# Nanobody variants against a bacterial HEAT repeat protein

The target was a HEAT repeat domain-containing protein from Bacteria.

Target sequence: MSETLRSVLIRRRKSEMVEFMDSHPESFDQAIKLALENEENLSWRATWLVAGVMEKDDQRVRPFIQKIIEVLPDRDDGHQRELLKILLKMELDEDFESLLFDISVTLWEQVRKQSSVRYYAFQGMMKVVEKYPELKNEVLSLAQPHFVNTLSPGVRKGVLKSINELTSQNLS

Starting nanobody, numbered sequentially along the chain: QLQLVESGGGLVQAGGSMRLSCAASGSISTSIMGWHRQAPGKQRELVAAIGILRTYYDDSVKGRFTISRDNTKNTVYLQMNSLKVEDTAVYYCARINVVKNRADYWGQGTQVTVSS

The two are predicted to dock like this:
């Protein structure tokens, strides 16, 4: 007696959504497709589920990377955050790394955007800098006080930790 | 194998306006696109770029030039207003790769000549 994925996303708590996906791995593709729609509350929850249950570099996600990037700019903050989390778990080629960096800087520069979105935008920049250290100075210039001071205390602490790791990693 | 074809260049008097177009052979909706120019005897320079969420302008053209795109036509535009003699150059459309800090694909260019 199966409950549909849509019903689970609408009615169930997060732990139950994860349990559903564990029991119904064939529903993963439908979850990705719903994540790429813009159905109020449903698409955000589908995206959260995908981001949470996917493996690192999940091959089921790979065909959708371009579409994720395409839809991300016009979604609300919660949905953008979860789409970023998906991209952060993927191995990206140079073209997608370029796009991730551009999107990440743009979201980070919006000082009034939700702190959780700005956190994952900063992690997007960090992901790219790890592979392309010549971008380090650009990221450090974006770590100036007027960008950081608008963050919630918890997010600010996490961002400062990332900055410290970047400078320590590049000191030799 | 993205192909880029510029059009819209020509002769214009100082103070005038001109709109350049760059037609792409494929989708540019998730591309970072730019207009570069090369004046006689000078190196090619980035004039304007348009990413997914933002635009960039060289200081020499801010307030006078506007980059835009129409993804349904796979076309990038450069609207150039208040043109000056020093804007005379061959203008190139390009796809930009941020991590390489360079363009991957170039058009053949279109000449813009601003006369006094």
């Amino acid at each position: 007696m199966s409950e549909t994925l849509r019903s689970v996303l609408i009615r169930r708590r997060k732990s139950e959504m994860v349990e559903f996906m564990d029991s119904h791995p064939e529903s993963f593709d439908q979850a990705i497709k719903l994540a790429l729609e813009n159905e109020e509350n449903l698409s955000w929850r589908a995206t959260w589920l995908v981001a949470g249950v996917m493996e690192k570099d999940d091959q089921r996600v790979r065909p959708f990377i371009q579409k994720i990037i395409e839809v991300l700019p016009d979604r609300d903050d919660g949905h953008q955050r979860e789409l970023l989390k998906i991209l952060l778990k993927m191995e990206l080629d140079e073209d997608f790394e370029s796009l991730l960096f551009d999107i990440s800087v743009t979201l980070w520069e919006q000082v009034r955007k939700q702190s959780s979105v700005r956190y994952y935008a900063f992690q997007g920049m960090m992901k790219v800098v790890e592979k392309y250290p010549e971008l380090k100075n650009e990221v450090l210039s974006l770590a100036q006080p007027h960008f950081v001071n608008t963050l919630s205390p918890g997010v600010r602490k996490g961002v400062l930790k990332s900055i410290n790791e970047l400078t320590s990693q590049n000191l030799s | 194998q993205l192909q880029l074809v510029e059009s819209g260049g020509g002769l214009v008097q100082a103070g005038g306006s001109m709109r350049l177009s760059c037609a792409a052979s494929g989708s540019i909706s998730t591309s970072i696109m730019g207009w570069h120019r090369q004046a006689p005897g000078k190196q090619r320079e980035l004039v304007a770029a348009i990413g997914i969420l933002r635009t960039y302008y060289d200081d020499s053209v801010k307030g006078r030039f506007t980059i835009s795109r129409d993804n349904t036509k796979n076309t990038v535009y450069l609207q150039m207003n208040s043109l000056k003699v020093e804007d005379t150059a061959v203008y190139y459309c390009a796809r930009i790769n941020v991590v390489k800090n360079r363009a991957d694909y170039w058009g053949q260019g279109t000449q813009v000549t601003v006369s006094s």

All structures and binding outcomes described here were computed by a predictive model, not measured.

## The CDR loops against the target's helices

The first variant made two replacements in the starting template, T30I in CDR1 and V98P in CDR3. The binder's Thr30 had rested against target Ile69 and Glu70, while Val98 had touched target Phe101 and formed a backbone hydrogen bond with Ser98. The modelled interaction got weaker, and no reliable binding position emerged. Proline restricts the backbone and lacks an amide hydrogen, so it may have disturbed CDR3, though its effect was not isolated.

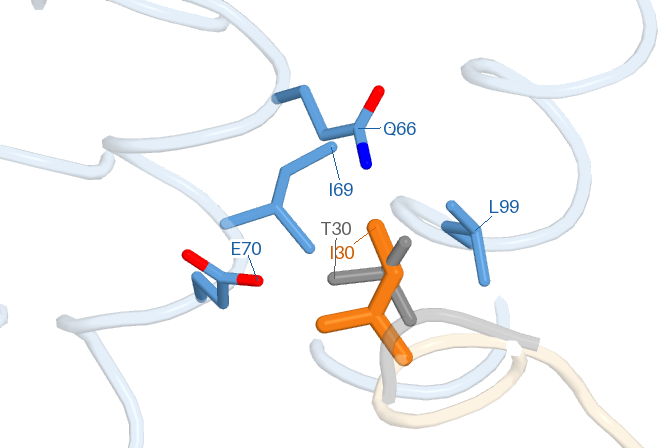
T30I laid onto the template's pose, with the old side chain gray, the new one orange, and target Gln66, Ile69, Glu70 and Leu99 blue. Each close-up shows one of several predicted models, with close polar atoms joined by dashes; only those that persist from model to model count as bonds in the text.

Next came I32M with K100N. The binder's Ile32 had contacted target Leu99 and Asp102, and Lys100 had made a salt bridge with target Glu94. This pair was predicted to weaken binding. The new contacts were uncertain, but losing the positive charge or introducing a more flexible side chain could each have contributed.

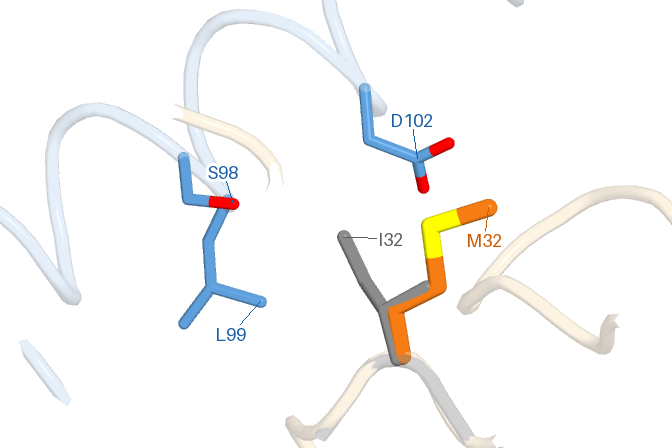
I32M overlaid on the template's pose, beside target Ser98, Leu99 and Asp102.

R54S and N97D changed two polar binder residues. Arg54 had formed salt bridges with target Asp102 and Glu109 while lying against Val105 and Thr106; Asn97 had hydrogen-bonded to target Asp95. The variant was expected to be a weaker binder and could not be placed with confidence. Both replacements made the nanobody more negative, which plausibly suited this acidic surface poorly.

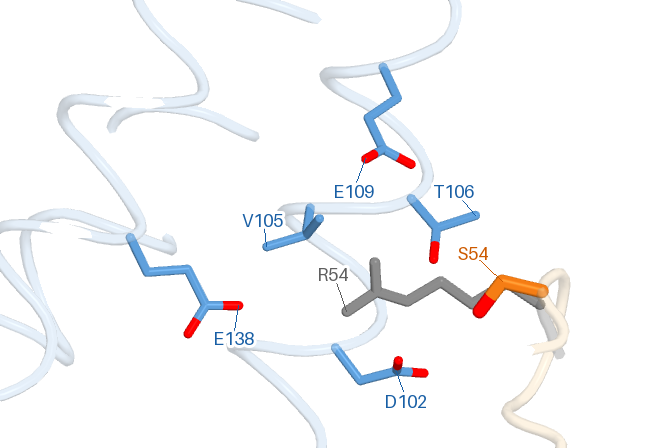
R54S near target Asp102, Val105, Thr106 and Glu109.

I52F was combined with V98M. In CDR2, Ile52 had nestled against target Pro73, Leu99 and Ile103, with a backbone hydrogen bond to Asp102, while Val98 had met target Ser98 and Phe101. The result was a weaker modelled interaction with no dependable geometry. Either larger side chain might have fitted badly where a compact, branched one had sat.

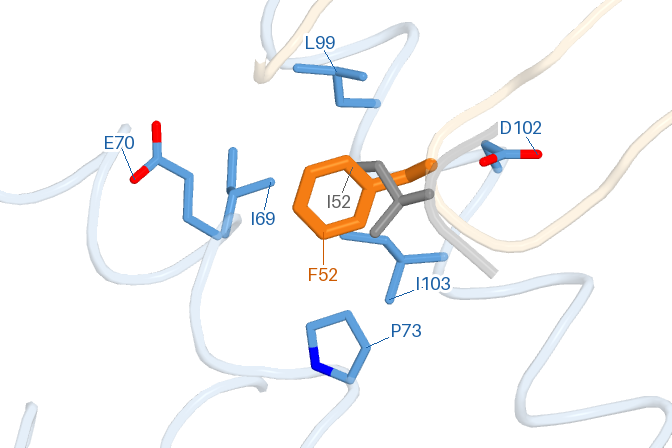
I52F among target Pro73, Leu99, Asp102 and Ile103.

## CDR2 and the target surface around Thr106

Another variant carried I32Q and L53Y. The binder's Ile32 had lain against target Leu99 and Asp102, and Leu53 against target Pro73, Thr106 and Leu107. Binding was predicted to weaken. No trustworthy complex was obtained, but both replacements brought polar groups to largely nonpolar contacts, where burying them may have been costly.

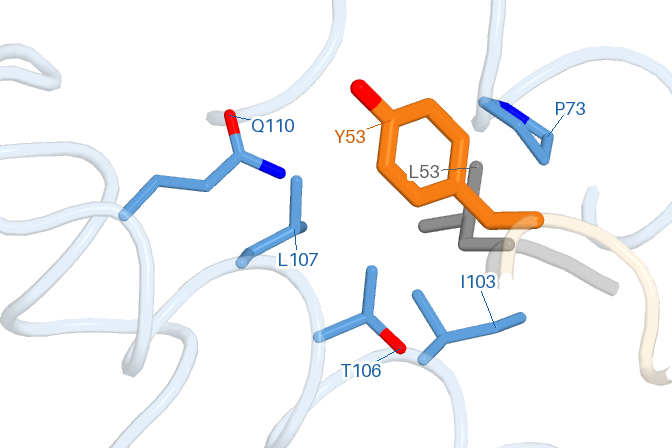
L53Y beside target Pro73, Ile103, Thr106 and Leu107.

R54N and I96N altered the arginine paired with target Asp102 and Glu109, and an isoleucine that only grazed target Ser98. The modelled interaction weakened, leaving the new contacts unresolved. Lost charge was one possible cause; another was that the binder's Ile96 had helped to shape CDR3.

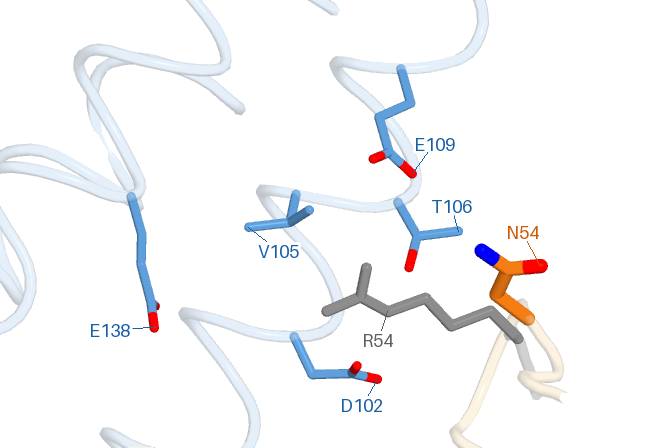
R54N facing target Asp102, Thr106 and Glu109.

R54H and V98H placed histidines in two loops. The binder's Arg54 had reached target Asp102 and Glu109, and Val98 had engaged target Ser98 and Phe101. A weaker binder was expected, with its orientation unclear. Histidine is mostly uncharged at neutral pH and is bulkier and more polar than valine, so either site could have been responsible.

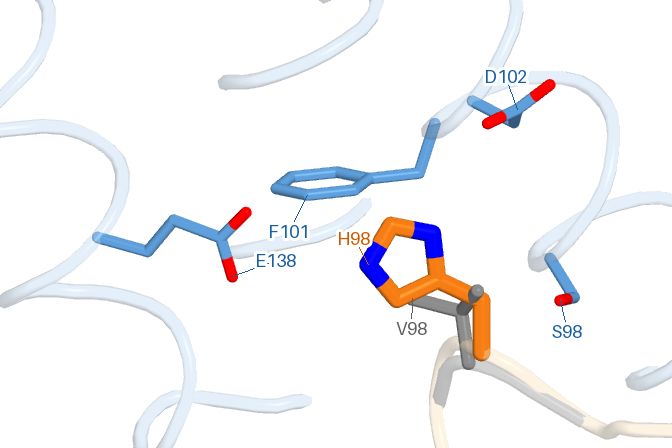
V98H near target Ser98, Phe101 and Asp102.

## Binder position 30 and the neighbouring loops

T30V was tried alone, at the threonine that touched target Ile69 and Glu70. It was predicted to strengthen binding, and this variant became the template. Val30 kept those contacts and added target Gln66 and Leu99. Elsewhere, the binder's Arg54 gained a hydrogen bond to target Thr106, and Val99 reached target Leu135. Valine has nearly the shape of threonine, with a methyl in place of the hydroxyl, so it probably suited the nonpolar Ile69 and Leu99 without needing much more room.

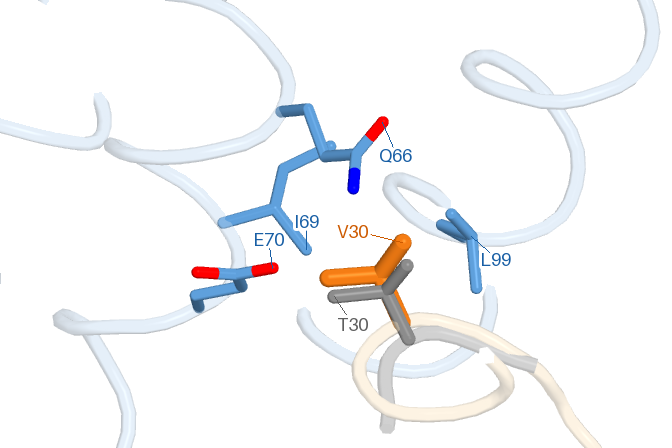
T30V among target Gln66, Ile69, Glu70 and Leu99.

V30I and G51K followed. The binder's Val30 had contacted target Gln66, Ile69, Glu70 and Leu99, whereas Gly51 had only brushed target Asp102. The modelled interaction got much weaker, and no convincing arrangement was found. Although lysine could in principle pair with Asp102, the glycine site may have had no room for it. Isoleucine's extra carbon might also have crowded position 30.

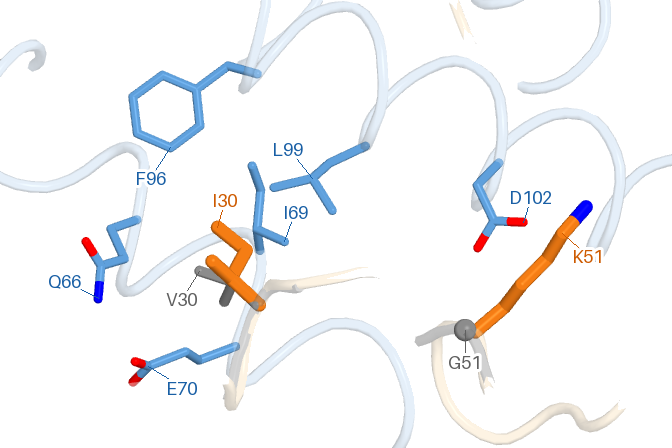
V30I and G51K laid onto the template's pose, with target Ile69, Glu70, Leu99 and Asp102.

R54G was paired with V99T. The binder's Arg54 had held salt bridges to target Asp102 and Glu109 and a hydrogen bond to Thr106; Val99 had touched target Glu94, Glu97, Ser98, Tyr132 and Leu135. Predicted binding was essentially unchanged, and the template was kept. Gly54 scarcely reached Thr106, while Thr99 hydrogen-bonded to Glu94 and retained Glu97, Ser98 and Tyr132. Either the arginine's salt bridges were worth less than they appeared, or the threonine compensated for their loss.

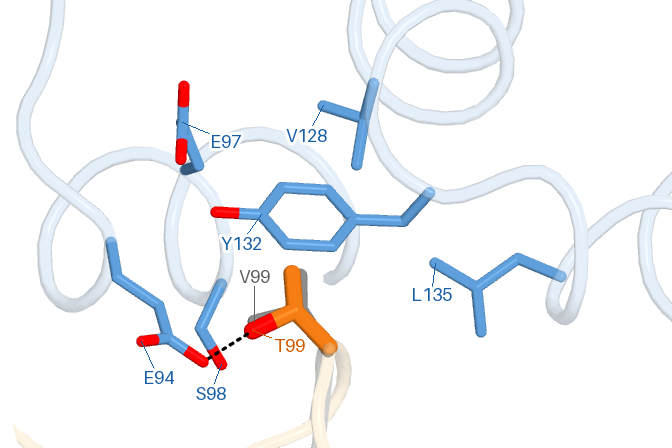
V99T beside target Glu94, Glu97, Ser98 and Tyr132.

The single replacement V30R changed the valine lying against target Gln66, Ile69, Glu70 and Leu99. This variant was expected to be a far weaker binder. Its contacts could not be assigned, but a long, charged side chain probably fitted poorly at this partly nonpolar site, even with the acidic Glu70 nearby.

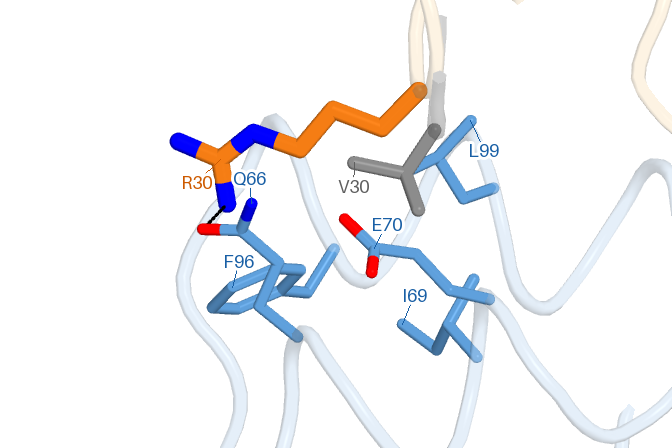
V30R near target Gln66, Ile69, Glu70 and Leu99.

## CDR2 and CDR3 along the target's helical face

I52F and V98P were then combined. The binder's Ile52 had met target Pro73, Leu99 and Ile103, and Val98 had met target Ser98 and Phe101; each also made a backbone hydrogen bond. The pair was predicted to weaken binding greatly, and the complex was poorly defined. Ring bulk and backbone strain remained plausible causes, but neither replacement was tested alone.

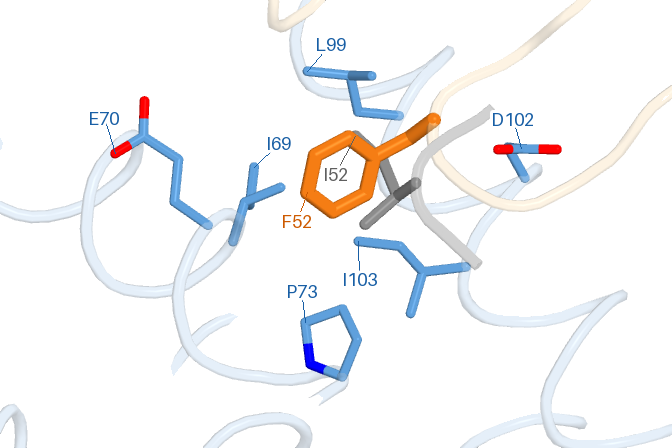
I52F with target Pro73, Leu99, Asp102 and Ile103.

L53V came with D104Y. The binder's Leu53 had covered target Pro73, Ile103, Thr106 and Leu107, and its Asp104 had sat near the similarly charged target Asp95. The modelled interaction got stronger, and both replacements entered the template. Val53 touched only Pro73 and Thr106, and Tyr104 made no consistent target contact. The binder's Asn97 gained a hydrogen bond to the backbone of target Glu94, but Ile52 lost target Pro73 and Ile103, and Arg54 lost its salt bridge to target Asp102. The reduced packing did not explain the gain. Relief of charge repulsion might have, although the two replacements were not separated.

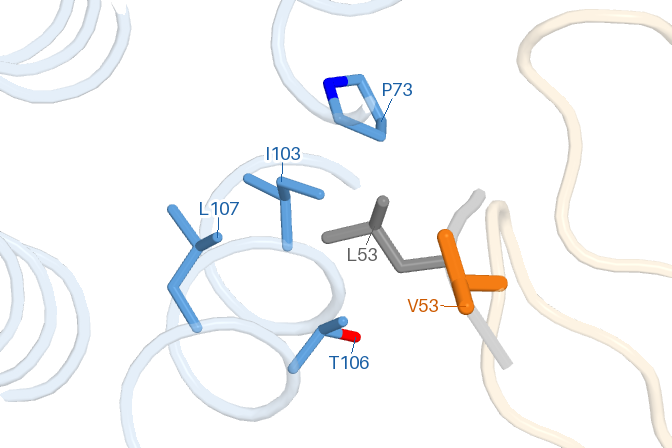
L53V beside target Pro73, Ile103, Thr106 and Leu107.

G51L and R54K both lay in CDR2. Gly51 had made glancing contact with target Asp102, while Arg54 had rested on target Val105 and Thr106 and paired with Glu109. A much weaker binder was expected, and its placement was uncertain. Since lysine preserved the charge, crowding at position 51 seemed a reasonable but unproven explanation, consistent with the G51K variant.

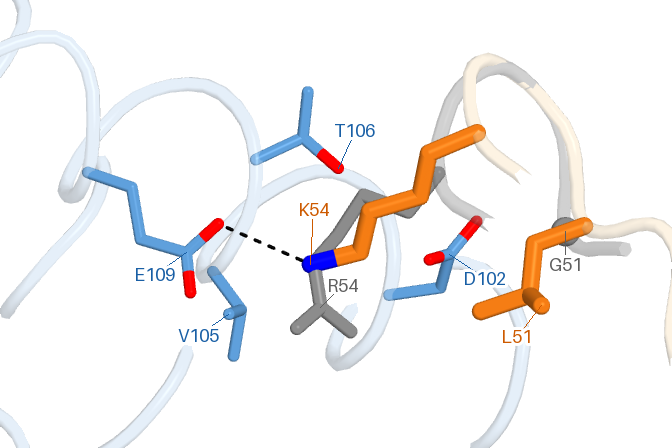
R54K and G51L near target Asp102, Val105, Thr106 and Glu109.

S29R and I52P were made together. The binder's Ser29 had hydrogen-bonded to target Glu70; Ile52 had touched target Leu99 and made a backbone hydrogen bond to Asp102. Predicted binding weakened sharply, with no credible pose to inspect. Proline may have distorted CDR2, or arginine may have been too long to take over serine's role.

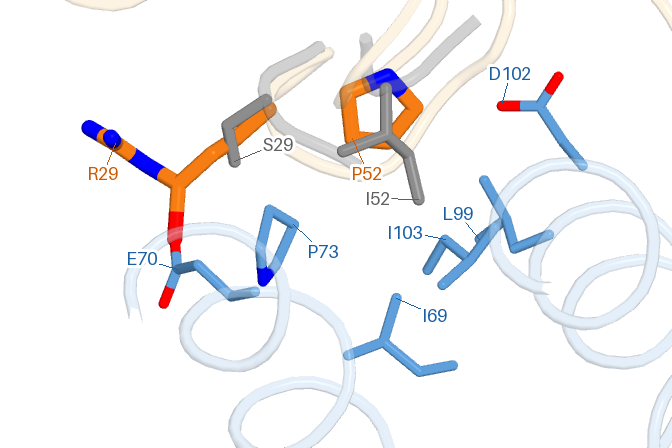
I52P and S29R with target Glu70, Pro73, Leu99 and Asp102.

V99W changed only the CDR3 valine that sat among target Glu97, Ser98, Tyr132 and Leu135. The modelled interaction became far weaker. The tryptophan's contacts could not be established, but its large ring system probably exceeded the available space. By comparison, threonine, close to valine in size, had been accommodated alongside R54G.

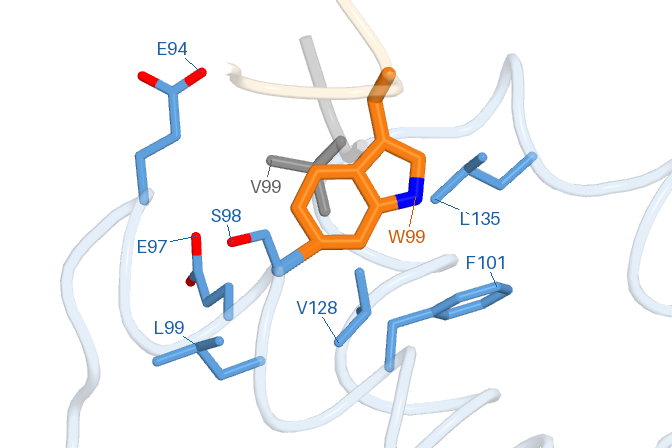
V99W among target Glu97, Ser98, Phe101 and Leu135.

## The CDR1 and CDR2 side of the interface

V30T and I32S introduced hydroxyl groups into CDR1. In this template, Val30 had touched target Gln66 and Glu70, and Ile32 had touched target Leu99 and Asp102. The replacements were predicted to weaken binding substantially, and no clear binding mode remained. A loss of nonpolar packing seemed likely, in keeping with the earlier comparison of threonine and valine, though each site's share was unknown.

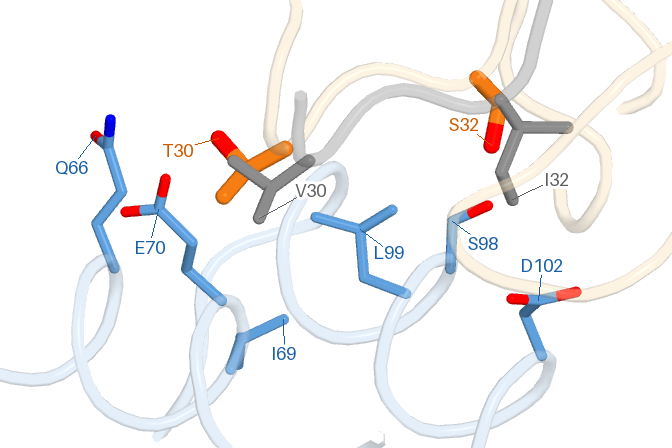
V30T and I32S beside target Gln66, Glu70, Leu99 and Asp102.

M33I was combined with V53M. The binder's Met33 had made no lasting target contact, and Val53 had reached target Pro73 and Thr106. This variant was expected to be a stronger binder and became the template. Met53 added target Ile103 and Leu107, while Ile33 likewise lacked a steady partner. The binder's Ile52 regained target Pro73, Arg54 recovered its salt bridge with target Asp102, and Val99 exchanged target Glu97 for Phe101. Methionine's flexible length may have filled the nonpolar patch better than valine, but an indirect effect of Ile33 could not be excluded.

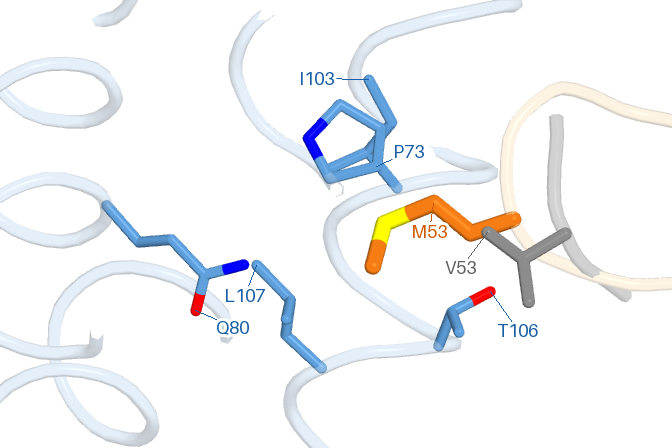
V53M against target Pro73, Ile103, Thr106 and Leu107.

## The whole interface

That variant was the best overall, differing from the start by T30V, M33I, L53M and D104Y. It was expected to be a far stronger binder than the starting nanobody, and its interface was predicted with moderate confidence.

Final sequence: QLQLVESGGGLVQAGGSMRLSCAASGSISVSIIGWHRQAPGKQRELVAAIGIMRTYYDDSVKGRFTISRDNTKNTVYLQMNSLKVEDTAVYYCARINVVKNRAYYWGQGTQVTVSS

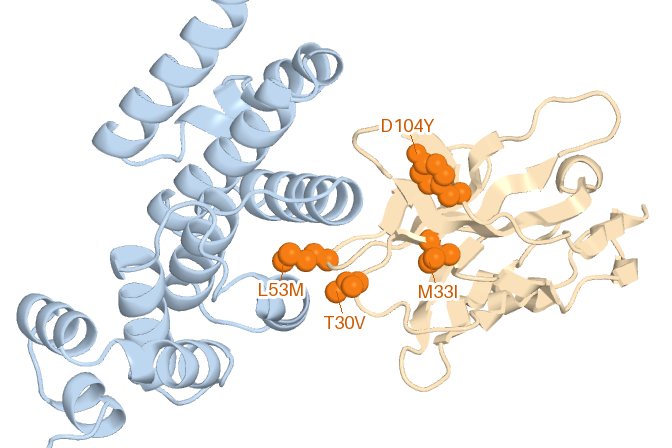
The final complex, with the target pale blue, the binder pale orange and the side chains that differ from the start as orange spheres.

The predictions favored a binder with nonpolar side chains sized to each site. Valine at position 30 had the most direct support. Methionine at 53 covered target Pro73, Ile103, Thr106 and Leu107, while Ile32 and Ile52 met target Leu99. In CDR3, the compact Val98 and Val99 lay against target Ser98 and Phe101, with Val99 also reaching Val128, Tyr132 and Leu135.

Around this packing, the favored design offered polar or positive partners to acidic target residues: binder Ser29 to Glu70, Arg54 to Asp102 and Glu109, Arg95 to Asp95, and Asn97 and Lys100 to Glu94. Arg54, however, could be removed alongside V99T with little predicted change.

The predictions most clearly disfavored arginine at binder position 30 and tryptophan at 99. Paired replacements suggested, less firmly, avoiding large side chains at 51, proline at 52 or 98, polar residues at 32, and negative charge near target Asp95.